An arginine on an exposed loop was the landmark of this site, offering a binder both a positive charge and a long stem to lie against. It belonged to our target, a CopZ family metallochaperone from Pseudomonadota.

The target sequence: MSEIKLEVTGMTCQHCVRAVTQALESTPGVDKAEVDLKSGTAVVHGQAEPDKLIAAIKEEGYDAKMQGGDLSYVLLYTSPGCPDCAAVKRYLEVHSIAYEERDVTAPGVAEEAKSRYGVRVAPITVINGDVLYGTFAEQKPRLNAAFGG

The starting design, an 80-residue minibinder: GDKELFEKYFEEIVRLIPKATEKNYSEIQDKIDKLIEKMSGEKVTKEEREHFRKAFIENGGDPEKLYMYYLFPIYDALNN

In silico complex, binder last:
């Protein structure tokens, strides 16, 4: 059984905790969610995808990221040989930012990315559930803002 | 069937790509985008067209790289 730890910002009362708990437990793959108001953390048991958990919390009006401080959950959709994709990978690697790569030519990946993010262009960079589109030149200012540059 | 038609549209895209230059890009893009629309059943959006154009120009107008930018919509259409 997998365990995912999230930091949740904006919870101020037990109604907030209940809303976040219900949202997480309604997410496919979640067996149980334990949300703590005082620490602002959620511990999620099951085999849910982290960006779906983060999106569920954001839908409730709160903010969320993977616990662990300096580690962001970064998901990168790429097309083989794409120069802009290579540039984003280079950026992440030079800045020691861990990322999960999904190749749009792999079974089901293009359809997944389109259905989740509404675009059919690579690279797509997802940082704790926030989506960046465009060429590397267009993404670079936002990558700098997220990771200091 | 549908597979044969998909392959026909794909082959037409492959034939168009080497003809692309910075000078004729808009004409080539119009043709490719129409084929993508036939394959996927979805219009190529203004945002997607702008992305493909910027990617082509910013990477030196290289037709070999143009193919790589269109892999995403092609594989989306293939998996539908």
């Amino acid at each position: 059984m997998s365990e995912i730890k999230l930091e949740v910002t904006g919870m101020t009362c037990q109604h907030c905790v209940r809303a976040v708990t219900q949202a997480l437990e309604s997410t496919p793959g979640v067996d149980k969610a334990e949300v703590d108001l005082k620490s602002g953390t959620a511990v999620v048991h099951g085999q849910a995808e982290p960006d779906k958990l983060i999106a569920a919390i954001k839908e409730e009006g709160y903010d969320a990221k993977m616990q662990g401080g300096d580690l962001s959950y970064v998901l990168l959709y790429t097309s083989p040989g794409c120069p802009d994709c290579a540039a984003v990978k280079r950026y992440l690697e030079v800045h020691s930012i861990a990322y999960e790569e999904r190749d749009v030519t792999a079974p089901g990946v293009a359809e997944e990315a389109k259905s989740r993010y509404g675009v059919r262009v690579a690279p797509i960079t997802v940082i704790n559930g926030d989506v960046l589109y465009g060429t590397f030149a267009e993404q670079k200012p936002r990558l700098n803002a997220a990771f200091g540059g | 069937g549908d597979k044969e038609l998909f392959e026909k549209y794909f082959e037409e895209i492959v034939r168009l790509i080497p003809k692309a230059t910075e000078k004729n890009y808009s004409e080539i893009q119009d043709k490719i985008d129409k084929l993508i629309e036939k394959m996927s059943g979805e219009k190529v959006t203004k945002e997607e067209r702008e992305h493909f154009r910027k990617a082509f120009i910013e990477n030196g107008g290289d037709p070999e790289k143009l193919y790589m930018y269109y892999l995403f919509p092609i594989y989306d259409a293939l998996n539908n």

That arginine was Arg120. Near it on the target lay Lys114 and a nonpolar patch including Val104, Ala110, Val121 and Ile124, while the stretches from Ser79 to Asp84 and Tyr133 to Glu138 completed the site. The binder, which received every mutation, faced them mainly with helices 3 and 4 and the loop before helix 3. All structures and outcomes here came from comparing computed predictions, and none was measured.

## Round 1: positions 50, 73 and 76

We began with arginine in place of Glu50, leucine in place of Pro73 and leucine in place of Asp76, and computed binding went up. On helix 3, Glu50 had lacked a steady partner, whereas Arg50 formed a salt bridge with target Glu138, which binder Lys54 gave up. On helix 4, Leu73 rested against target Arg120 as the proline had. Leu76 lost the aspartate's salt bridge to target Lys114 but extended its packing to Ala110 and Glu111. Broader nonpolar contact may have helped, though no single mutation could take the credit. All three were carried forward.

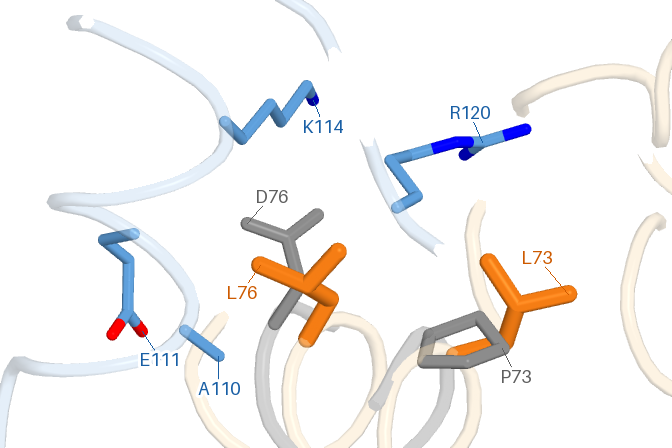
Leucines in place of Asp76 and Pro73, with old side chains gray, new ones orange, and target Ala110, Glu111, Lys114 and Arg120 blue. In every panel, a dashed line is a polar contact in that particular model; the text goes by what most predictions agree on, which may be fewer bonds.

## Round 2: position 54

Histidine in place of Lys54 brought a large predicted loss. From helix 3, the lysine had lain along target Thr135 and Glu138, while histidine offered only a hydrogen bond to Glu138. A short, rigid ring probably could not cover the same surface as a long, flexible chain.

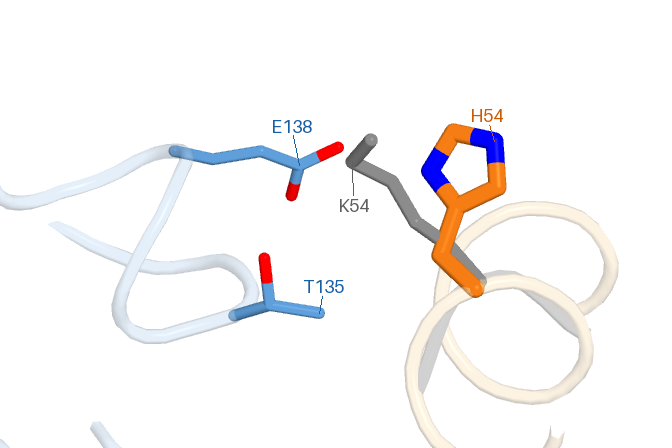
Histidine in place of Lys54, beside target Thr135 and Glu138.

## Round 3: positions 47, 50 and 72

Next came aspartate in place of Glu47, serine in place of Arg50 and aspartate in place of Phe72. This variant badly underperformed in silico and could not be placed reliably on the target. In the running best, Phe72 on helix 4 covered the nonpolar patch, Arg50 paired with target Glu138, and Glu47 grazed Tyr133. Burying a charge in that patch was plausibly costly, as was removing the salt bridge.

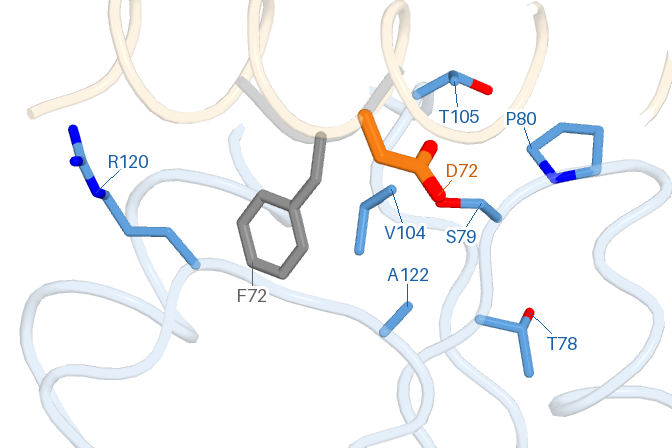
Aspartate in place of Phe72, overlaid on the earlier pose near target Val104, Thr105, Arg120 and Ala122.

## Round 4: positions 50, 52 and 72

With tyrosine in place of Arg50, asparagine in place of Phe52 and leucine in place of Phe72, computed binding went down steeply. No trustworthy arrangement emerged, leaving only the old contacts to reason from. The binder had given up its charged partner for target Glu138 and both phenyl rings touching Val121, and any of these could have mattered.

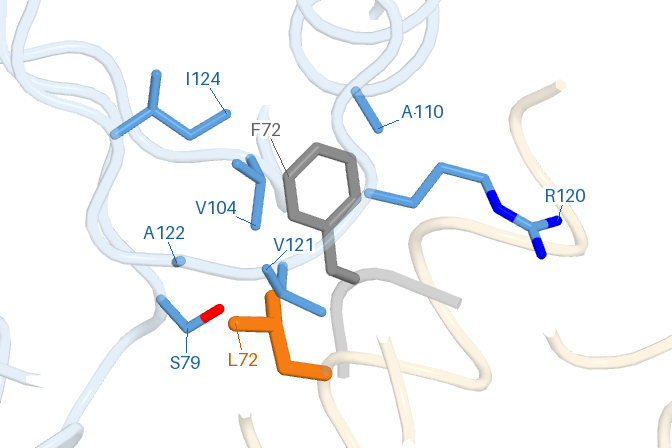
Leucine in place of Phe72, overlaid on the earlier pose among target Val104, Ala110, Val121 and Ile124.

## Round 5: positions 72 and 76

Isoleucine in place of Phe72, together with asparagine in place of Leu76, was expected to reduce affinity. Ile72 stayed on the patch but no longer reached target Ala113, Ala122 or Ile124. Asn76 hydrogen-bonded to the backbone of target Ala110 while losing Glu111 and Arg120. The new polar bond apparently did not make up for thinner packing along helix 4.

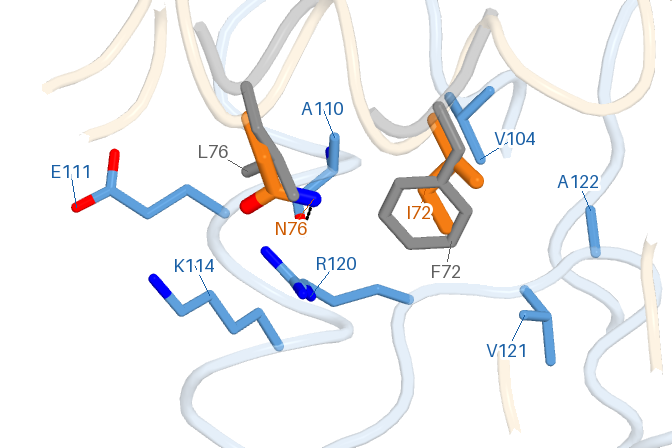
Isoleucine in place of Phe72 and asparagine in place of Leu76, with target Val104, Ala110, Lys114 and Arg120.

## Round 6: position 42

Leucine in place of Glu42 sent computed binding sharply down. From the binder's loop, the glutamate had formed salt bridges with target Lys114 and Arg120, whereas leucine merely brushed Arg120. Binder Leu71 also slipped off target Pro80. This positive corner of the target seemed to call for a negative partner.

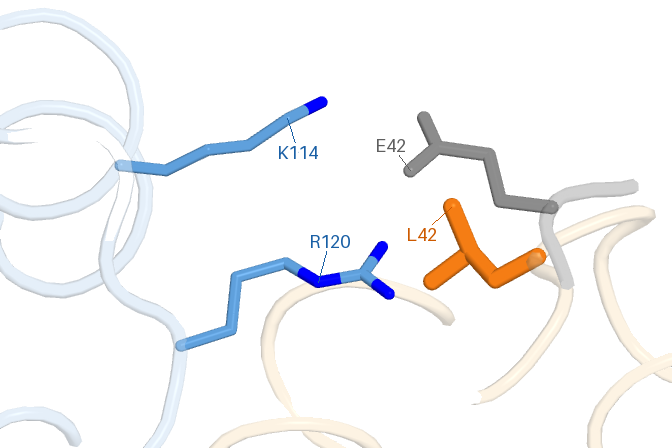
Leucine in place of Glu42, near target Lys114 and Arg120.

## Round 7: positions 51 and 68

This round put isoleucine in place of His51 and tyrosine in place of Met68, and the pair outperformed the running best in silico. On helix 3, Ile51 gave up a hydrogen bond to the backbone of target Ala122, kept Val121 and Gly134, and exchanged Thr135 for Tyr133. On helix 4, where methionine had touched target Gly81, Tyr68 spread across Pro80, Gly81 and Cys82, its backbone bonding to Ser79. Neighbouring Tyr69 gained a hydrogen bond to target Asp84. A closer fit against either loop could have been responsible, and both mutations were kept.

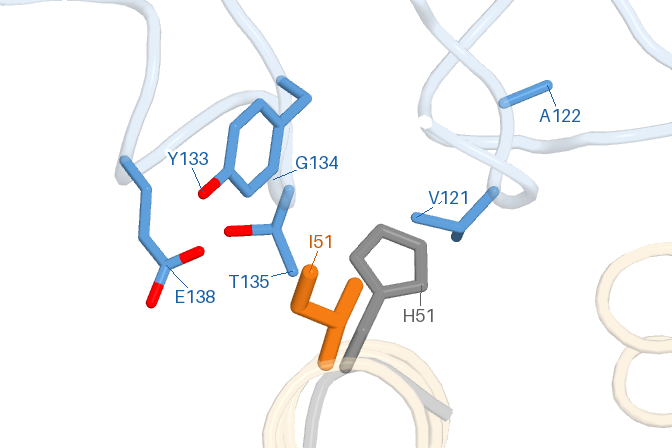
Isoleucine in place of His51, with target Val121, Ala122, Tyr133, Gly134 and Thr135.

## Round 8: position 64

Alanine in place of Glu64 left computed binding about level. Neither side chain had a lasting contact with the target from this spot on helix 4, so there was probably little to gain or lose. Glu64 stayed.

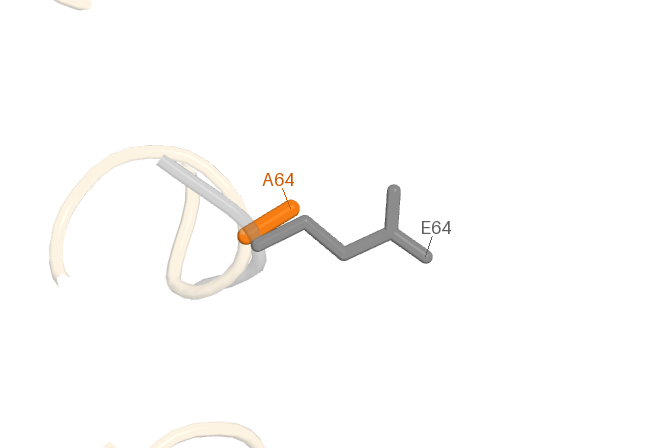
Alanine in place of Glu64, with no target residue near enough to draw.

## Round 9: position 42

Leucine in place of Glu42, now tried on the updated running best, gave a large predicted loss. The salt bridges to target Lys114 and Arg120 again gave way to a glancing touch, and binder Tyr68 lost its hold on target Ser79 and Pro80. The repeat strengthened the case for charge pairing here.

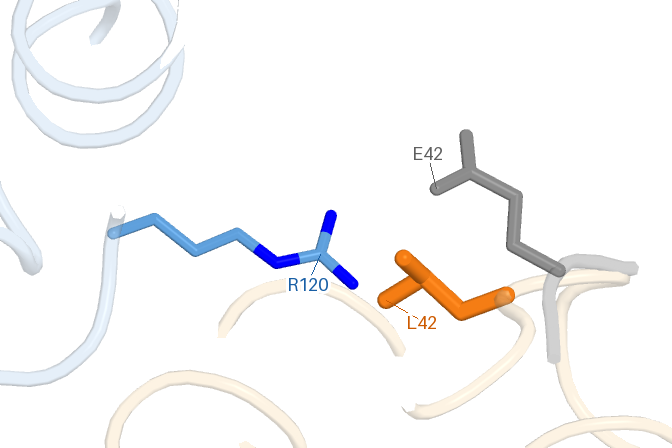
Leucine in place of Glu42 near target Arg120, with the old binder overlaid on the new pose.

## Round 10: position 43

Arginine in place of Lys43 made essentially no difference in silico. This loop residue hydrogen-bonded to target Arg120 through its backbone both before and after, which would explain why exchanging similar side chains mattered little. The lysine was retained.

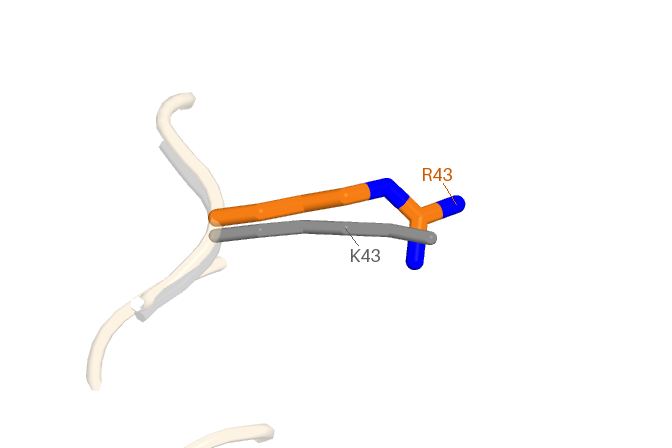
Arginine in place of Lys43, with no target residue within drawing range.

## Round 11: position 71

Arginine in place of Leu71 was expected to enhance affinity. The leucine, on helix 4, had simply leaned on target Thr105. Arginine preserved that contact and added hydrogen bonds to target Ser79 and the backbone of Pro80. A long stem ending in hydrogen-bond donors seemed to suit this loop, even though binder Glu58 and Asn59 lost their bonds to target Thr135 and Asp84, respectively. Arg71 joined the running best.

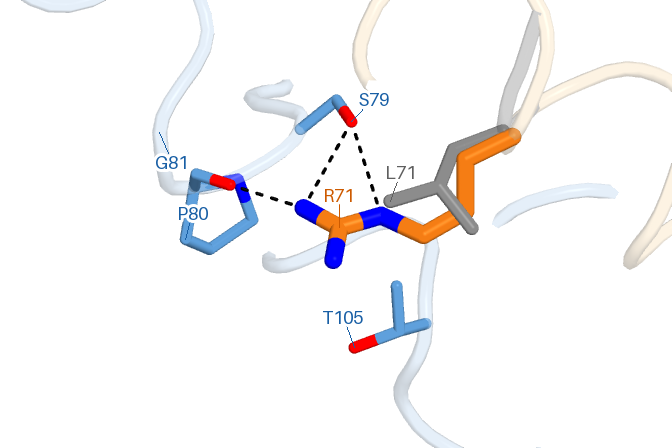
Arginine in place of Leu71, with target Ser79, Pro80, Gly81 and Thr105.

## Round 12: positions 42, 48 and 51

Glutamine in place of Glu42, isoleucine in place of Glu48 and serine in place of Ile51 produced a heavy predicted loss. The modelled complex was too uncertain to read. Both acids that had paired with target Arg120 were gone, as was the nonpolar side chain against Val121 and Tyr133, so the damage may have had several sources.

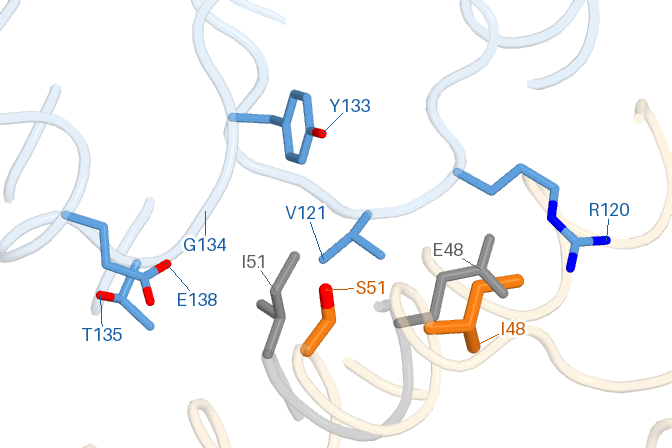
Serine in place of Ile51 and isoleucine in place of Glu48, overlaid on the earlier pose by target Arg120, Val121 and Tyr133.

## Round 13: positions 45, 48 and 58

Then came isoleucine in place of Thr45, aspartate in place of Glu48 and arginine in place of Glu58. Computed binding went far down. Loop position 45 only skimmed target Arg120 either way. On helix 3, Arg58 turned a like-charge approach to target Asp84 into a salt bridge, normally a welcome change. Asp48 kept its bridge to Arg120 but no longer lay against it, so the shorter acid was one suspect.

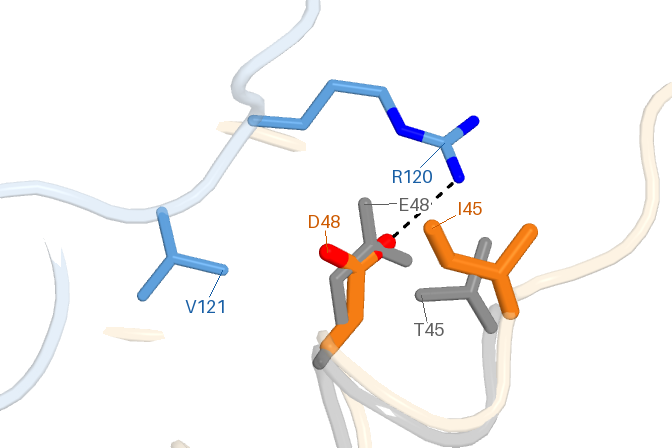
Aspartate in place of Glu48 and isoleucine in place of Thr45, by target Arg120 and Val121.

## Round 14: positions 47, 59 and 72

A variant with tryptophan in place of Glu47, leucine in place of Asn59 and methionine in place of Phe72 underperformed by a wide margin in silico. Trp47 reached beyond target Tyr133 to Val121 and Gly134, Leu59 stayed on Pro83, and Met72 lost Ala122. Meanwhile, binder Glu48 stopped packing against Arg120, Arg50 lost its salt bridge, and Ile51 left Val121. The bulky tryptophan may have displaced its neighbours, or methionine may have filled the patch less well.

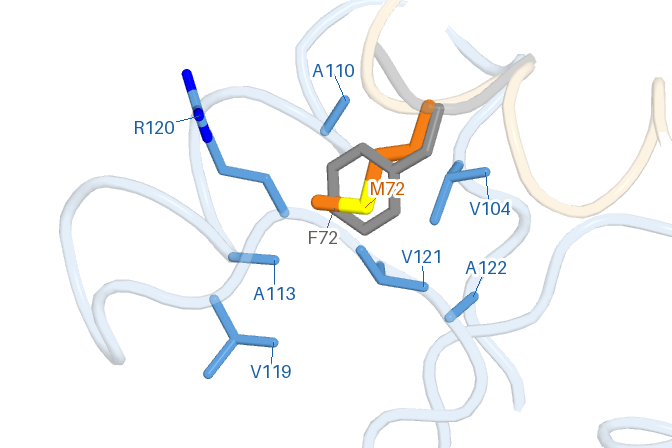
Methionine in place of Phe72, among target Val104, Ala110, Val121 and Ala122.

## Round 15: positions 58 and 68

Arginine in place of Glu58 and glutamine in place of Tyr68 were expected to reduce affinity greatly. This time Arg58 found no bridge to target Asp84 and only grazed Thr135 and Ala137. Gln68 kept its backbone bond to target Ser79 but lost Cys82, and binder Arg71 no longer bonded to Ser79. A looser grip on that loop was a possible cause.

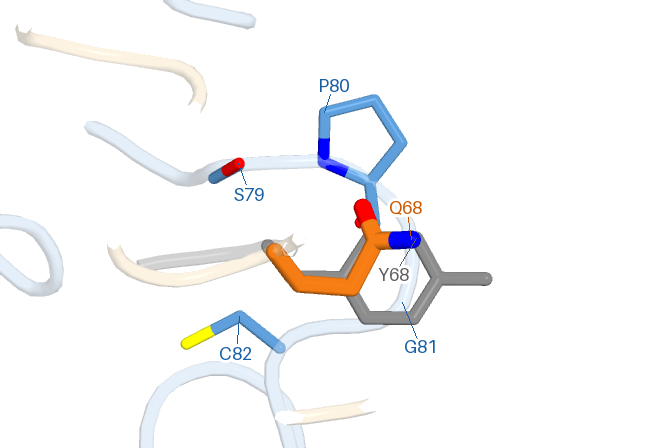
Glutamine in place of Tyr68, beside target Ser79, Pro80, Gly81 and Cys82.

## Round 16: positions 48 and 54

For tryptophan in place of Glu48 with histidine in place of Lys54, the predicted loss was large, and the binder's placement was unresolved. His54 had already fared poorly alone. Replacing an acidic partner of target Arg120 with a bulky neutral ring may have added to the cost.

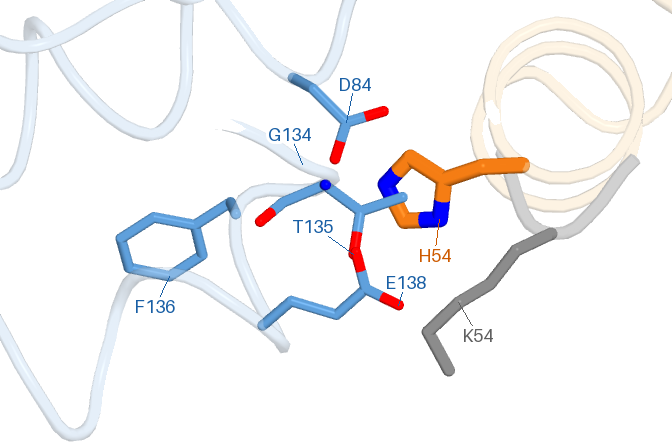
Histidine in place of Lys54, overlaid on the earlier pose near target Gly134, Thr135 and Glu138.

## Round 17: position 71

With phenylalanine in place of Arg71, computed binding went down. The ring rested on target Pro80 and Thr105 but could not supply arginine's hydrogen bonds, and binder Tyr68 lost its backbone bond to Ser79. Both leucine and phenylalanine had now trailed arginine, suggesting that this position rewarded a polar tip.

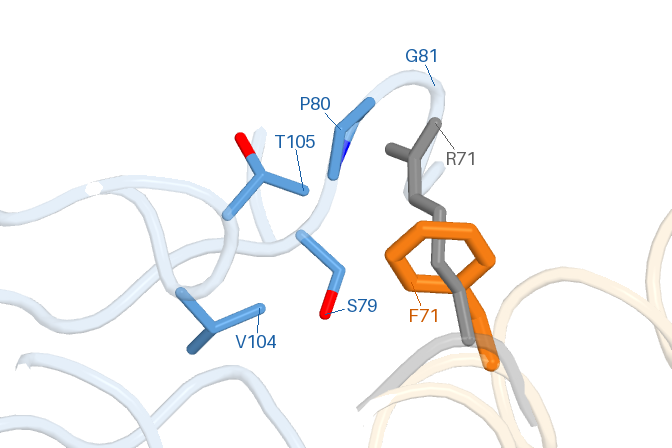
Phenylalanine in place of Arg71, with target Ser79, Pro80 and Thr105.

## Round 18: positions 48 and 58

Glycine in place of Glu48, combined with glutamine in place of Glu58, underperformed severely in silico and yielded no dependable structure of the complex. Gln58 should have eased repulsion from target Asp84. Glycine, however, removed the side chain that had engaged target Arg120 and Val121, and it may also have destabilized helix 3.

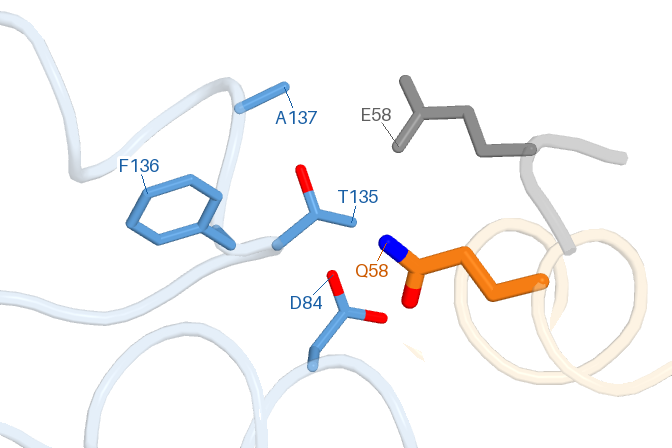
Glutamine in place of Glu58, overlaid on the earlier pose near target Asp84, Thr135 and Ala137.

## Round 19: positions 59, 72 and 73

Arginine in place of Asn59, leucine in place of Phe72 and phenylalanine in place of Leu73 amounted to a large predicted loss. Arg59 added a salt bridge to target Asp84 and Phe73 reached Val121, but Leu72 fell short of Ala122 and Ile124. Binder Glu48 and Ile51 also lost packing against target Arg120 and Val121, respectively. A ring next door apparently did not compensate for the one removed.

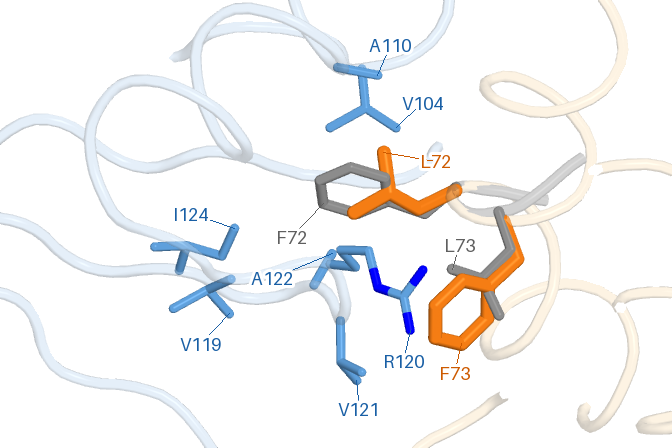
Leucine in place of Phe72 and phenylalanine in place of Leu73, with target Arg120, Val121, Ala122 and Ile124.

## What the predictions favored

The overall best was the design from round 11, which far outperformed the start in silico and had a confidently predicted interface. Its mutations were Arg50, Ile51, Tyr68, Arg71, Leu73 and Leu76.

Its sequence: GDKELFEKYFEEIVRLIPKATEKNYSEIQDKIDKLIEKMSGEKVTKEERRIFRKAFIENGGDPEKLYYYYRFLIYLALNN

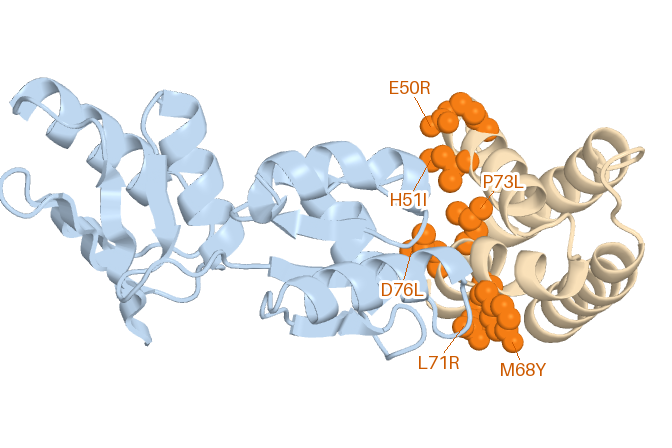
The final complex, with the target pale blue, the binder pale orange, and side chains that differ from the start as orange spheres.

So what did this target want from a binder? The clearest evidence came from single mutations. The predictions favored an acid at binder position 42, facing target Lys114 and Arg120; a long lysine at 54, along Thr135 and Glu138; and a hydrogen-bonding arginine at 71, beside Ser79 and Pro80.

Combined mutations pointed, less directly, to phenylalanine at 72 for the nonpolar patch and a full-length glutamate at 48 for target Arg120. Around these, the favored binder had nonpolar side chains at 51, 73 and 76, an aromatic ring at 68, and a positive charge at 50 opposite target Glu138. Positions 43 and 64 were indifferent to the changes tried.

The predictions argued against removing the acids around Arg120, replacing the ring at 72, or making 71 purely nonpolar. Nor did a new salt bridge to target Asp84 rescue the variants that had given up packing at the heart of the site.